A protruding leucine, a run of prolines and a rim of polar and charged side chains posed the chemical problem at this site: a binder had to cover nonpolar surface while still satisfying the hydrogen-bonding groups beside it. The site lay on the KH-like domain of the GTPase Der from Desulfitobacterium hafniense, and the binder was a nanobody. Nothing here was measured; every structure and outcome was computed.

Target sequence: TRVATATLNTLVREWVHLNPPPTDKGRRLKVLYATQVGVKPPTFVFFVNDHELMHFSYRRYLENQLRSSFGFEGSPIRMIVRQKD

Starting nanobody: QVQLVESGGGLVQAGGSLRLSCAASGRTSSIYAMGWFRRAPGKEREFVATINWSGGSTFYTDSVKGRFTISRDHAKNTVSLQMNSLRPEDTAVYYCAAAVILYSGSGSTTKIYWGQGTRVTVSA

The predicted pose of the binder on its target:
């Protein structure tokens, strides 16, 4: 299943705002935008300010939101985190 | 399953105040955070404010800082938004949202539940 980029980014903004990522050494992860780049398995790229700020627990939060929002419960998905630049 | 019911919306003149309230019912013991979003006609729903349920940390979008205050009542499972110094640009349907931890056989997940919305109209 392919998710439209506009739909994905609207939801990601809501997920981040409702549960903001924690700060690490005075810096906070910013998710700049996301897009789906594959379907077998569903693969999503999240572009961020600093990929080292994407800690395991927050990564899992975003993965869980993808699964519950788009019907991927119990299915493999891939999340790729890339630093913008 | 969590149900959210907003109240407190209405018509008010610019410079006035409104207090929105949102009551959560159902499986509310695992609410992690609650917040408010709004959707103006022809626009995407946007973040307004959120509060962490256990610690009480709050976050606001820049356009409402200093004018809106989010608060929570654990005993009633409610979140409130005090909106002061209202502007016509604040006109929107306001939605309550809750982030809830759901437990499964593989651990836990977080899911967001939404209310139906309450309309706020600020006249010039």
């Amino acid at each position: 299943t392919r998710v439209a980029t506009a739909t994905l980014n609207t939801l990601v903004r809501e997920w981040v705002h409702l549960n903001p990522p924690p700060t690490d050494k005075g810096r906070r992860l910013k998710v700049l935008y996301a897009t789906q780049v594959g379907v077998k398995p569903p693969t999503f790229v999240f572009f961020v300010n600093d990929h080292e700020l994407m800690h395991f627990s927050y990564r899992r939060y975003l993965e869980n939101q993808l699964r519950s929002s788009f019907g991927f419960e119990g299915s493999p998905i891939r999340m790729i985190v890339r630093q913008k630049d | 399953q969590v149900q959210l019911v907003e109240s407190g919306g209405g018509l008010v003149q610019a410079g006035g105040s409104l207090r929105l309230s949102c009551a959560a019912s159902g499986r509310t013991s695992s609410i992690y955070a609650m917040g408010w979003f709004r959707r103006a006609p022809g626009k995407e729903r946007e973040f307004v404010a959120t509060i962490n349920w256990s610690g009480g940390s709050t976050f606001y979008t820049d356009s409402v800082k200093g004018r809106f205050t989010i608060s929570r009542d654990h005993a009633k499972n409610t979140v409130s938004l005090q909106m002061n110094s209202l502007r016509p640009e604040d006109t929107a349907v306001y939605y309550c949202a809750a982030a809830v931890i759901l437990y499964s056989g593989s651990g836990s997940t977080t899911k967001i539940y939404w209310g139906q919305g309450t309309r706020v109209t600020v006249s010039a």

Numbering ran sequentially along each chain, not by an antibody scheme. Each mutant carried two replacements in the binder and was compared with the working design, the best so far.

## Mutant 1: positions 50 and 59

Isoleucine went in place of Thr50 and methionine in place of Phe59. Both old CDR2 residues rested on target Pro20, and Thr50 hydrogen-bonded to the backbone of target Leu18. With these replacements, predicted binding was poorer. No reliable pose emerged, but isoleucine lacks the hydroxyl for that bond, a plausible cost.

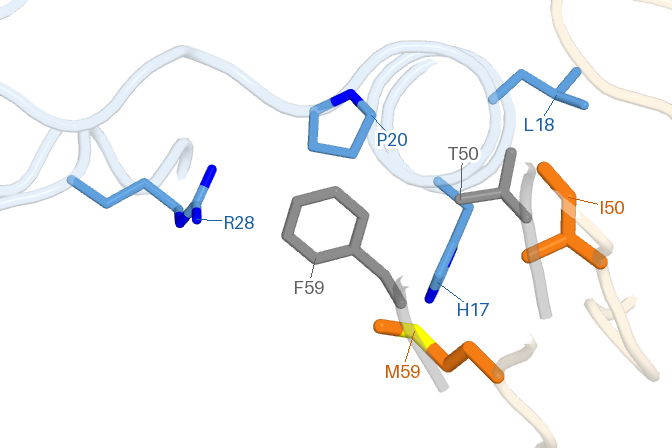
Isoleucine in place of Thr50 and methionine in place of Phe59, old side chains gray and new orange, with target His17, Leu18, Pro20 and Arg28 in blue. Throughout, dashed lines are the polar contacts of just the one model drawn; a bond that most other predictions lack is treated as absent in the text.

## Mutant 2: positions 50 and 97

Tyrosine in place of Thr50 came with phenylalanine in place of Ala97, in CDR3. Both old residues contacted target Leu18. Predicted affinity stood below that of the working design. The new contacts were uncertain; the rings may have been too large.

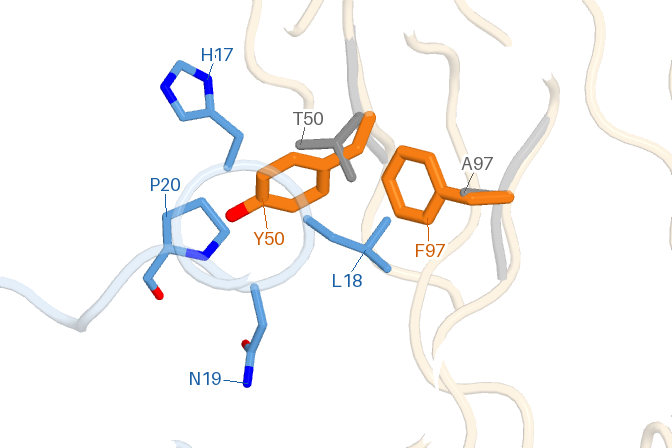
Binder Tyr50 and Phe97, overlaid on the earlier pose, near target Leu18 and Pro20.

## Mutant 3: positions 59 and 111

Arginine went in place of both Phe59, which lay against target Pro20, and CDR3's Lys111, which grazed target Gln65 and Ser68. The pair was expected to strengthen the complex, and this became the working design.

Arg59 packed against target His17 and hydrogen-bonded to its side chain and backbone, while Arg111 only brushed target Gln65. Binder Phe37 also gained contact with target Leu18, and binder Thr109 bonded to target Asn64. The added bonds may explain the gain, though neither arginine was tested alone.

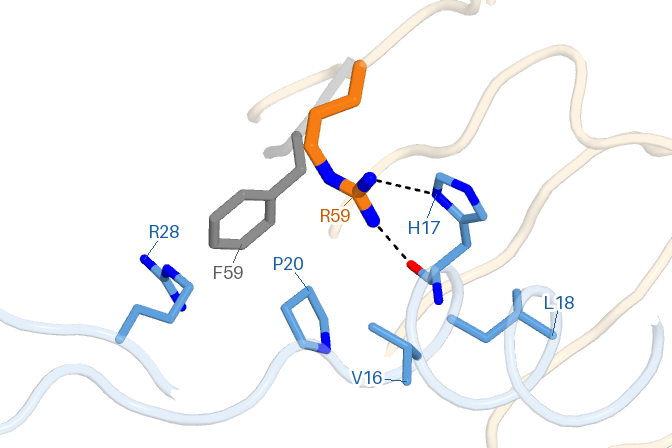
Arginine in place of Phe59, near target His17, Pro20 and Arg28.

## Mutant 4: positions 32 and 110

Phenylalanine went in place of Tyr32, a CDR1 residue against target Asn19, and arginine in place of Thr110, a CDR3 residue that touched target Tyr61 and bonded through its backbone to target Gln65. For this binder, the pair was predicted to be about neutral and was not kept. The old contacts survived, and Arg110 added a hydrogen bond to target Asn19, perhaps offset by the cost of immobilizing a long side chain.

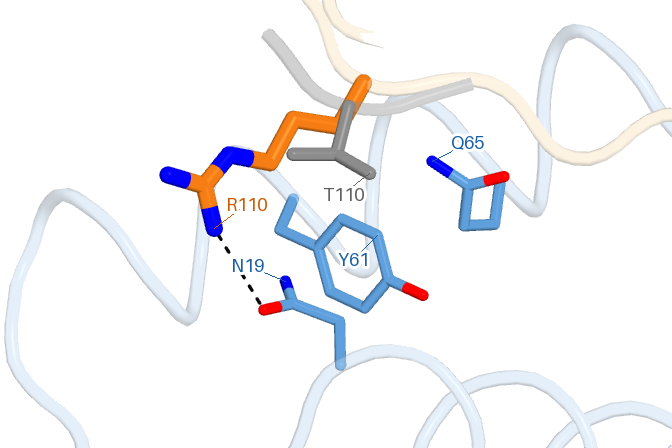
Arginine in place of Thr110, near target Asn19, Tyr61 and Gln65.

## Mutant 5: positions 35 and 108

Isoleucine went in place of Gly35 in CDR1 and tyrosine in place of Ser108 in CDR3. The originals lightly touched target Leu18 and Arg60, respectively. Once these were made, modelled binding was far poorer. The binder could not be placed reliably, possibly because a side chain at 35 crowded the target leucine.

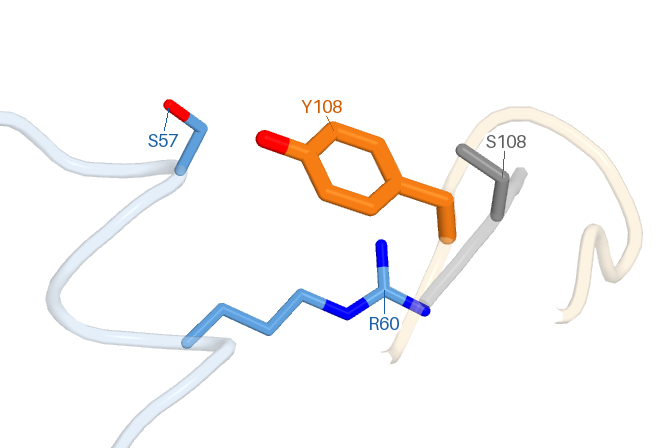
Tyrosine in place of Ser108, overlaid on the earlier pose, near target Ser57 and Arg60.

## Mutant 6: positions 33 and 99

Tryptophan in place of Ala33 (CDR1) and leucine in place of Ala99 (CDR3) changed two residues that skimmed target Leu18. Computed affinity fell far below that of the working design. The pose was unresolved, but the alanines probably sat where there was little spare room.

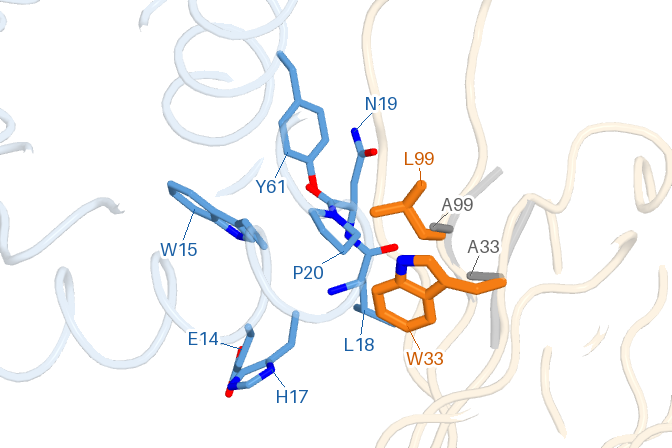
Binder Trp33 and Leu99, overlaid on the earlier pose, near target Trp15, Leu18 and Asn19.

## Mutant 7: positions 35 and 97

Proline went in place of Gly35 and threonine in place of Ala97, both neighbours of target Leu18. The pair was expected to weaken the complex greatly, and gave no trustworthy pose. Proline may have distorted its strand, or branched threonine may have obstructed the leucine.

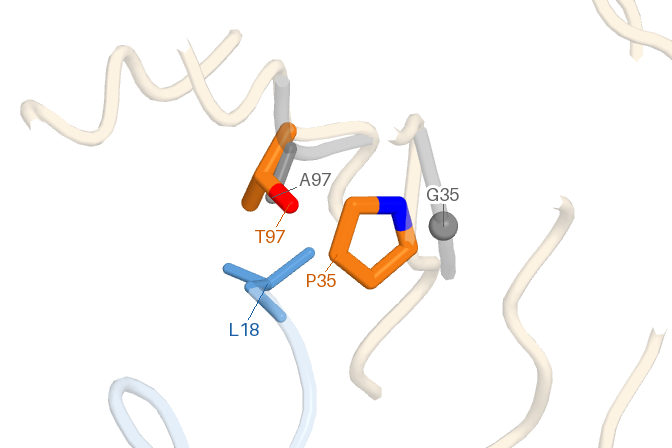
Binder Pro35 and Thr97, overlaid on the earlier pose, beside target Leu18.

## Mutant 8: positions 50 and 110

Tyrosine went in place of Thr50, now only grazing target His17 and Leu18, and glycine in place of Thr110, which met target Tyr61 and Gln65. In the prediction, this severely hindered binding. Contacts could not be assigned; excess bulk at 50 and a looser CDR3 were both plausible causes.

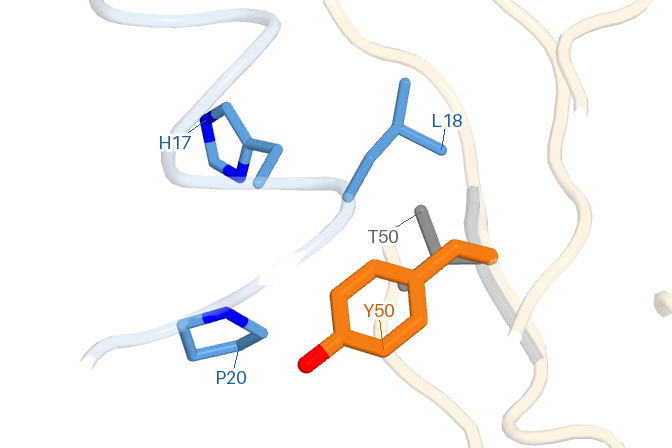
Tyrosine in place of Thr50, overlaid on the earlier pose, near target His17, Leu18 and Pro20.

## Mutant 9: positions 59 and 108

Histidine went in place of Arg59, the partner of target His17, and aspartate in place of Ser108, just touching target Arg60. With both made, binding was predicted to be poorer. No dependable pose showed whether aspartate formed a salt bridge, and histidine may have been too short to keep arginine's bonds.

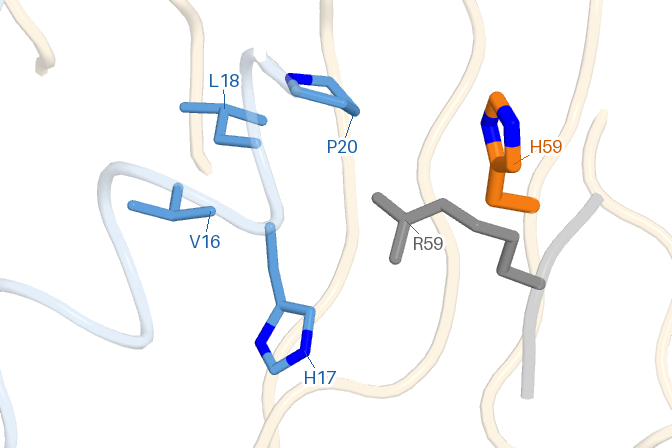
Histidine in place of Arg59, near target His17 and Pro20.

## Mutant 10: positions 97 and 111

Leucine went in place of Ala97, against target Leu18, and lysine in place of Arg111, at the edge of target Gln65. Predicted affinity stood far below that of the working design, with no settled pose. Since the starting interface had accommodated lysine, crowding at 97 seemed the likelier cause.

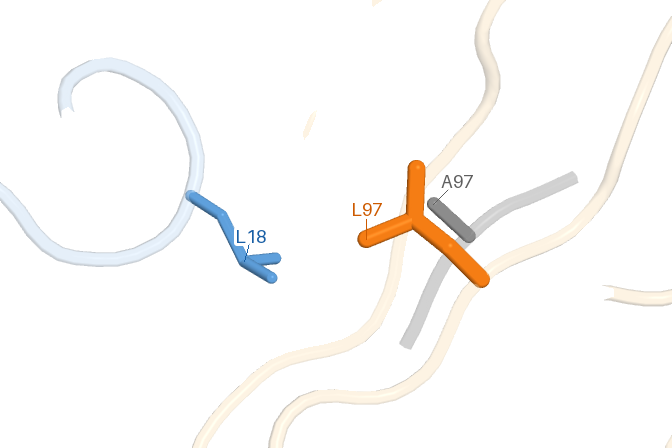
Leucine in place of Ala97, beside target Leu18.

## Mutant 11: positions 111 and 112

Leucine went in place of Arg111, which brushed target Gln65, and threonine in place of Ile112, a CDR3 residue nestled against target Trp15 and Leu18. A much weaker complex was expected. Its geometry was uncertain, but smaller, polar threonine would probably have covered that nonpolar patch poorly.

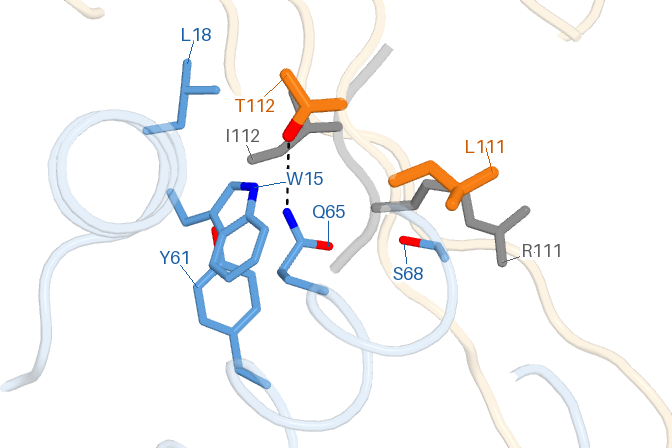
Binder Leu111 and Thr112, near target Trp15, Leu18 and Gln65.

## Mutant 12: positions 110 and 112

Valine went in place of both Thr110, by target Tyr61 and Gln65, and Ile112, on target Trp15 and Leu18. For this binder, the pair hindered predicted binding and left the pose in doubt. Only a hydroxyl and one carbon's reach were lost, suggesting a closely fitted stretch of CDR3.

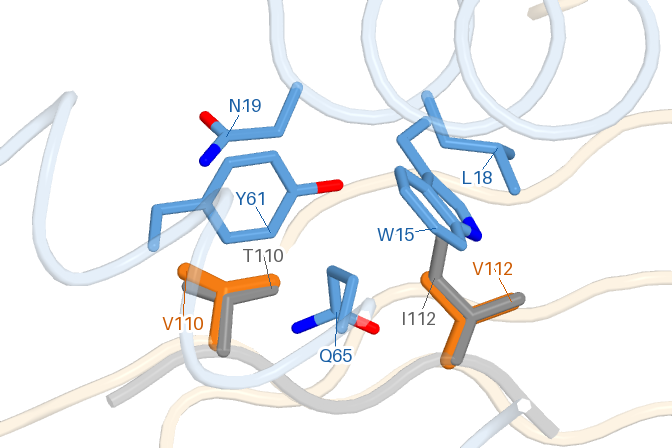
Binder Val110 and Val112, near target Trp15, Leu18, Tyr61 and Gln65.

## Mutant 13: positions 110 and 111

Tryptophan in place of Thr110 and tyrosine in place of Arg111 altered the stretch touching target Tyr61 and Gln65. With these rings, computed binding was far poorer. No clear arrangement emerged. Flexible arginine had fitted at 110, so rigid bulk may have been the difficulty.

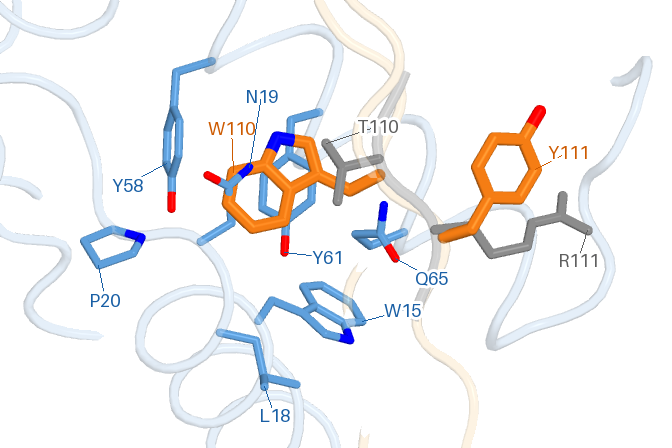
Binder Trp110 and Tyr111, overlaid on the earlier pose, near target Asn19, Tyr61 and Gln65.

## Mutant 14: positions 32 and 35

Glycine went in place of Tyr32, against target Asn19, and asparagine in place of Gly35, close to target Leu18. Modelled affinity lay far below that of the working design. The contacts were unknown, but moving the glycine could have both loosened CDR1 and filled space the leucine needed.

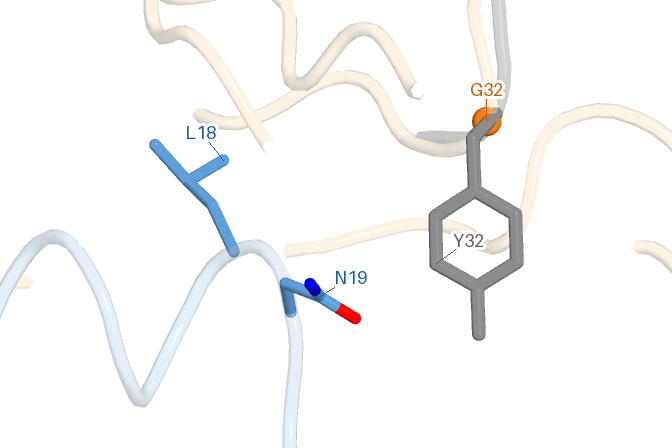
Glycine in place of Tyr32, overlaid on the earlier pose, near target Leu18 and Asn19.

## Mutant 15: positions 97 and 110

Phenylalanine went in place of Ala97, on target Leu18, and arginine in place of Thr110, by target Tyr61 and Gln65. The pair was expected to weaken the complex sharply, and no firm pose resulted. Arg110 had been tolerated in mutant 4, so suspicion fell on the ring at 97.

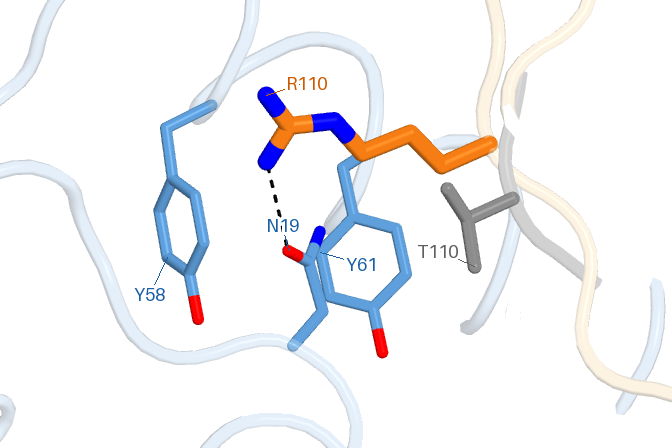
Arginine in place of Thr110, near target Asn19, Tyr58 and Tyr61.

## Mutant 16: positions 111 and 112

Threonine went in place of Arg111, near target Gln65, and methionine in place of Ile112, on target Trp15 and Leu18. These replacements were predicted to hinder binding. The pose was unreliable; methionine, though nonpolar, may have fitted less well than branched isoleucine.

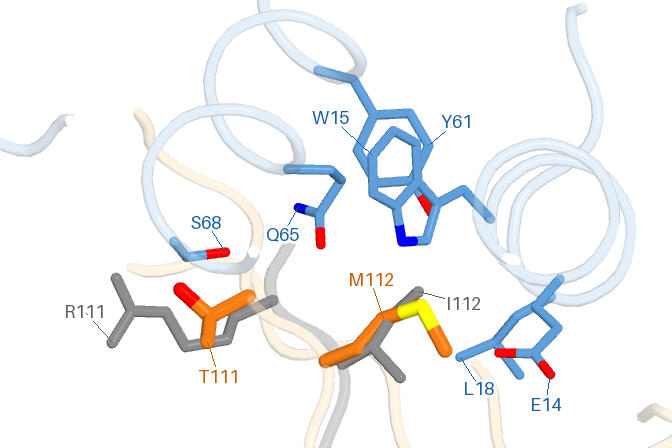
Binder Thr111 and Met112, near target Trp15, Leu18 and Gln65.

## Mutant 17: positions 52 and 59

In CDR2, lysine went in place of Asn52, which had no lasting target contact, and phenylalanine in place of Arg59, which bonded to target His17. With both made, predicted binding was far better, and this became the working design.

Lys52 lay against target Pro20 and hydrogen-bonded to its backbone, while Phe59 covered target Pro20 and Arg28. Binder Thr50 regained its bond to target Leu18, and binder Ala33 and Phe37 met target Asn19 and His17, respectively. Binder Glu44 lost its links to target Thr10 and Arg13. Proline offers a nonpolar ring and a carbonyl acceptor, so an aromatic face and a donor probably suited it together.

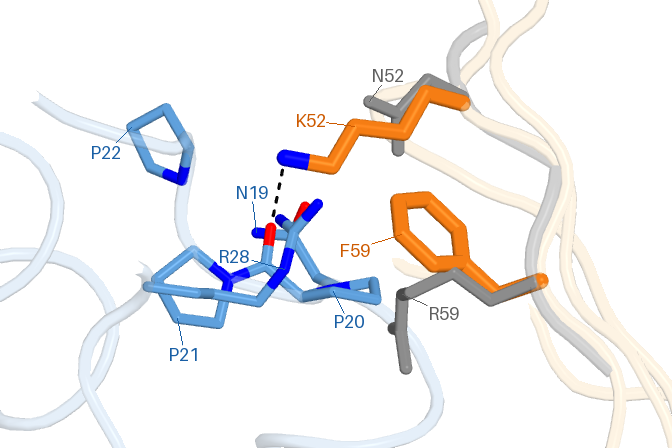
Lysine in place of Asn52 and phenylalanine in place of Arg59, with the old binder overlaid on the new pose, near target Pro20 and Arg28.

## Mutant 18: positions 29 and 32

In CDR1, phenylalanine went in place of Ser29, which made no persistent contact, and isoleucine in place of Tyr32, now only grazing target Asn19. Predicted affinity stood above that of the working design, so both were kept.

Phe29 still lacked steady contact and Ile32 still only grazed, so their own contacts did not explain the gain. Elsewhere, binder Ala99 settled on target Leu18, and binder Thr110 traded packing against target Tyr61 for hydrogen bonds to target Asn64 and Gln65.

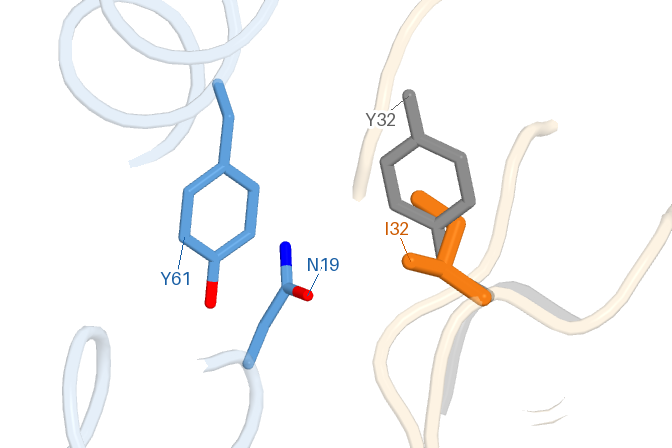
Isoleucine in place of Tyr32, near target Asn19 and Tyr61.

## Mutant 19: positions 50 and 98

Glutamine went in place of Thr50, which bonded to target Leu18 and touched target Pro20, and leucine in place of CDR3's Ala98, which skimmed target Leu18. The pair was expected to weaken the complex greatly. The binder shifted, neither new residue held a contact, and binder Ala33 and Phe59 lost their packing. The longer side chains probably no longer fitted the earlier pose.

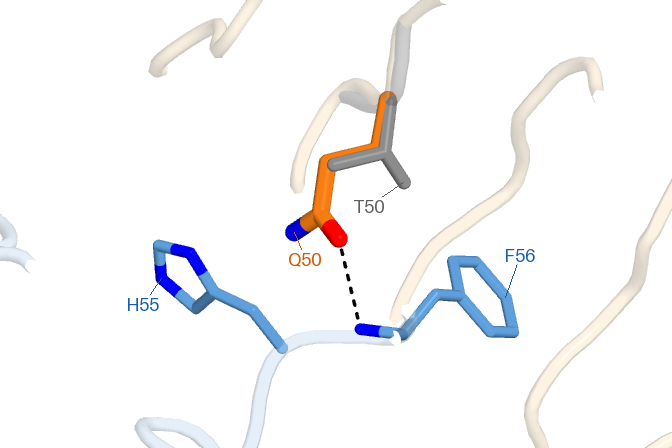
Glutamine in place of Thr50, with the old binder overlaid on the new pose, and target His55 and Phe56.

## What the predictions favored

Mutant 18 was the best overall, with predicted binding far better than the start and a confidently modelled interface. It differed from the start by Phe29, Ile32, Lys52 and Arg111.

Final nanobody: QVQLVESGGGLVQAGGSLRLSCAASGRTFSIIAMGWFRRAPGKEREFVATIKWSGGSTFYTDSVKGRFTISRDHAKNTVSLQMNSLRPEDTAVYYCAAAVILYSGSGSTTRIYWGQGTRVTVSA

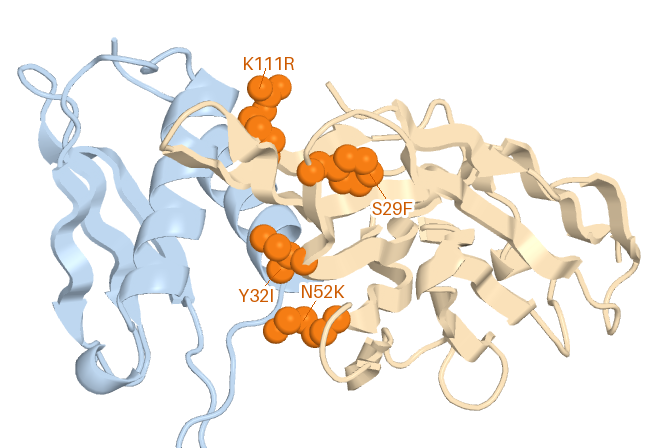
The final complex, target pale blue and binder pale orange, with side chains that differ from the start as orange spheres.

The predictions favored a close nonpolar enclosure for target Leu18, with small binder residues at 33, 35 and 97 to 99, flanked by Phe37 and Ile112. The latter also covered target Trp15. In the framework, Phe37, Phe47 and Trp114 lay against target Glu14 or His17, and Arg45 formed a salt bridge with target Glu14.

Around that centre, they favored donors for the target's backbone, Thr50 for Leu18 and Lys52 for Pro20, with an aromatic Phe59 alongside that lysine. Compact, polar Thr110 suited target Asn64 and Gln65, while Arg111 rested on target Ser68.

Because replacements came in pairs, preferences at single positions remained inferences. The changes to avoid appeared to be larger side chains around target Leu18, loss of the small hydroxyl-bearing residue at binder position 50, aromatic rings at 110 and 111 together, and a shorter or unbranched substitute for Ile112.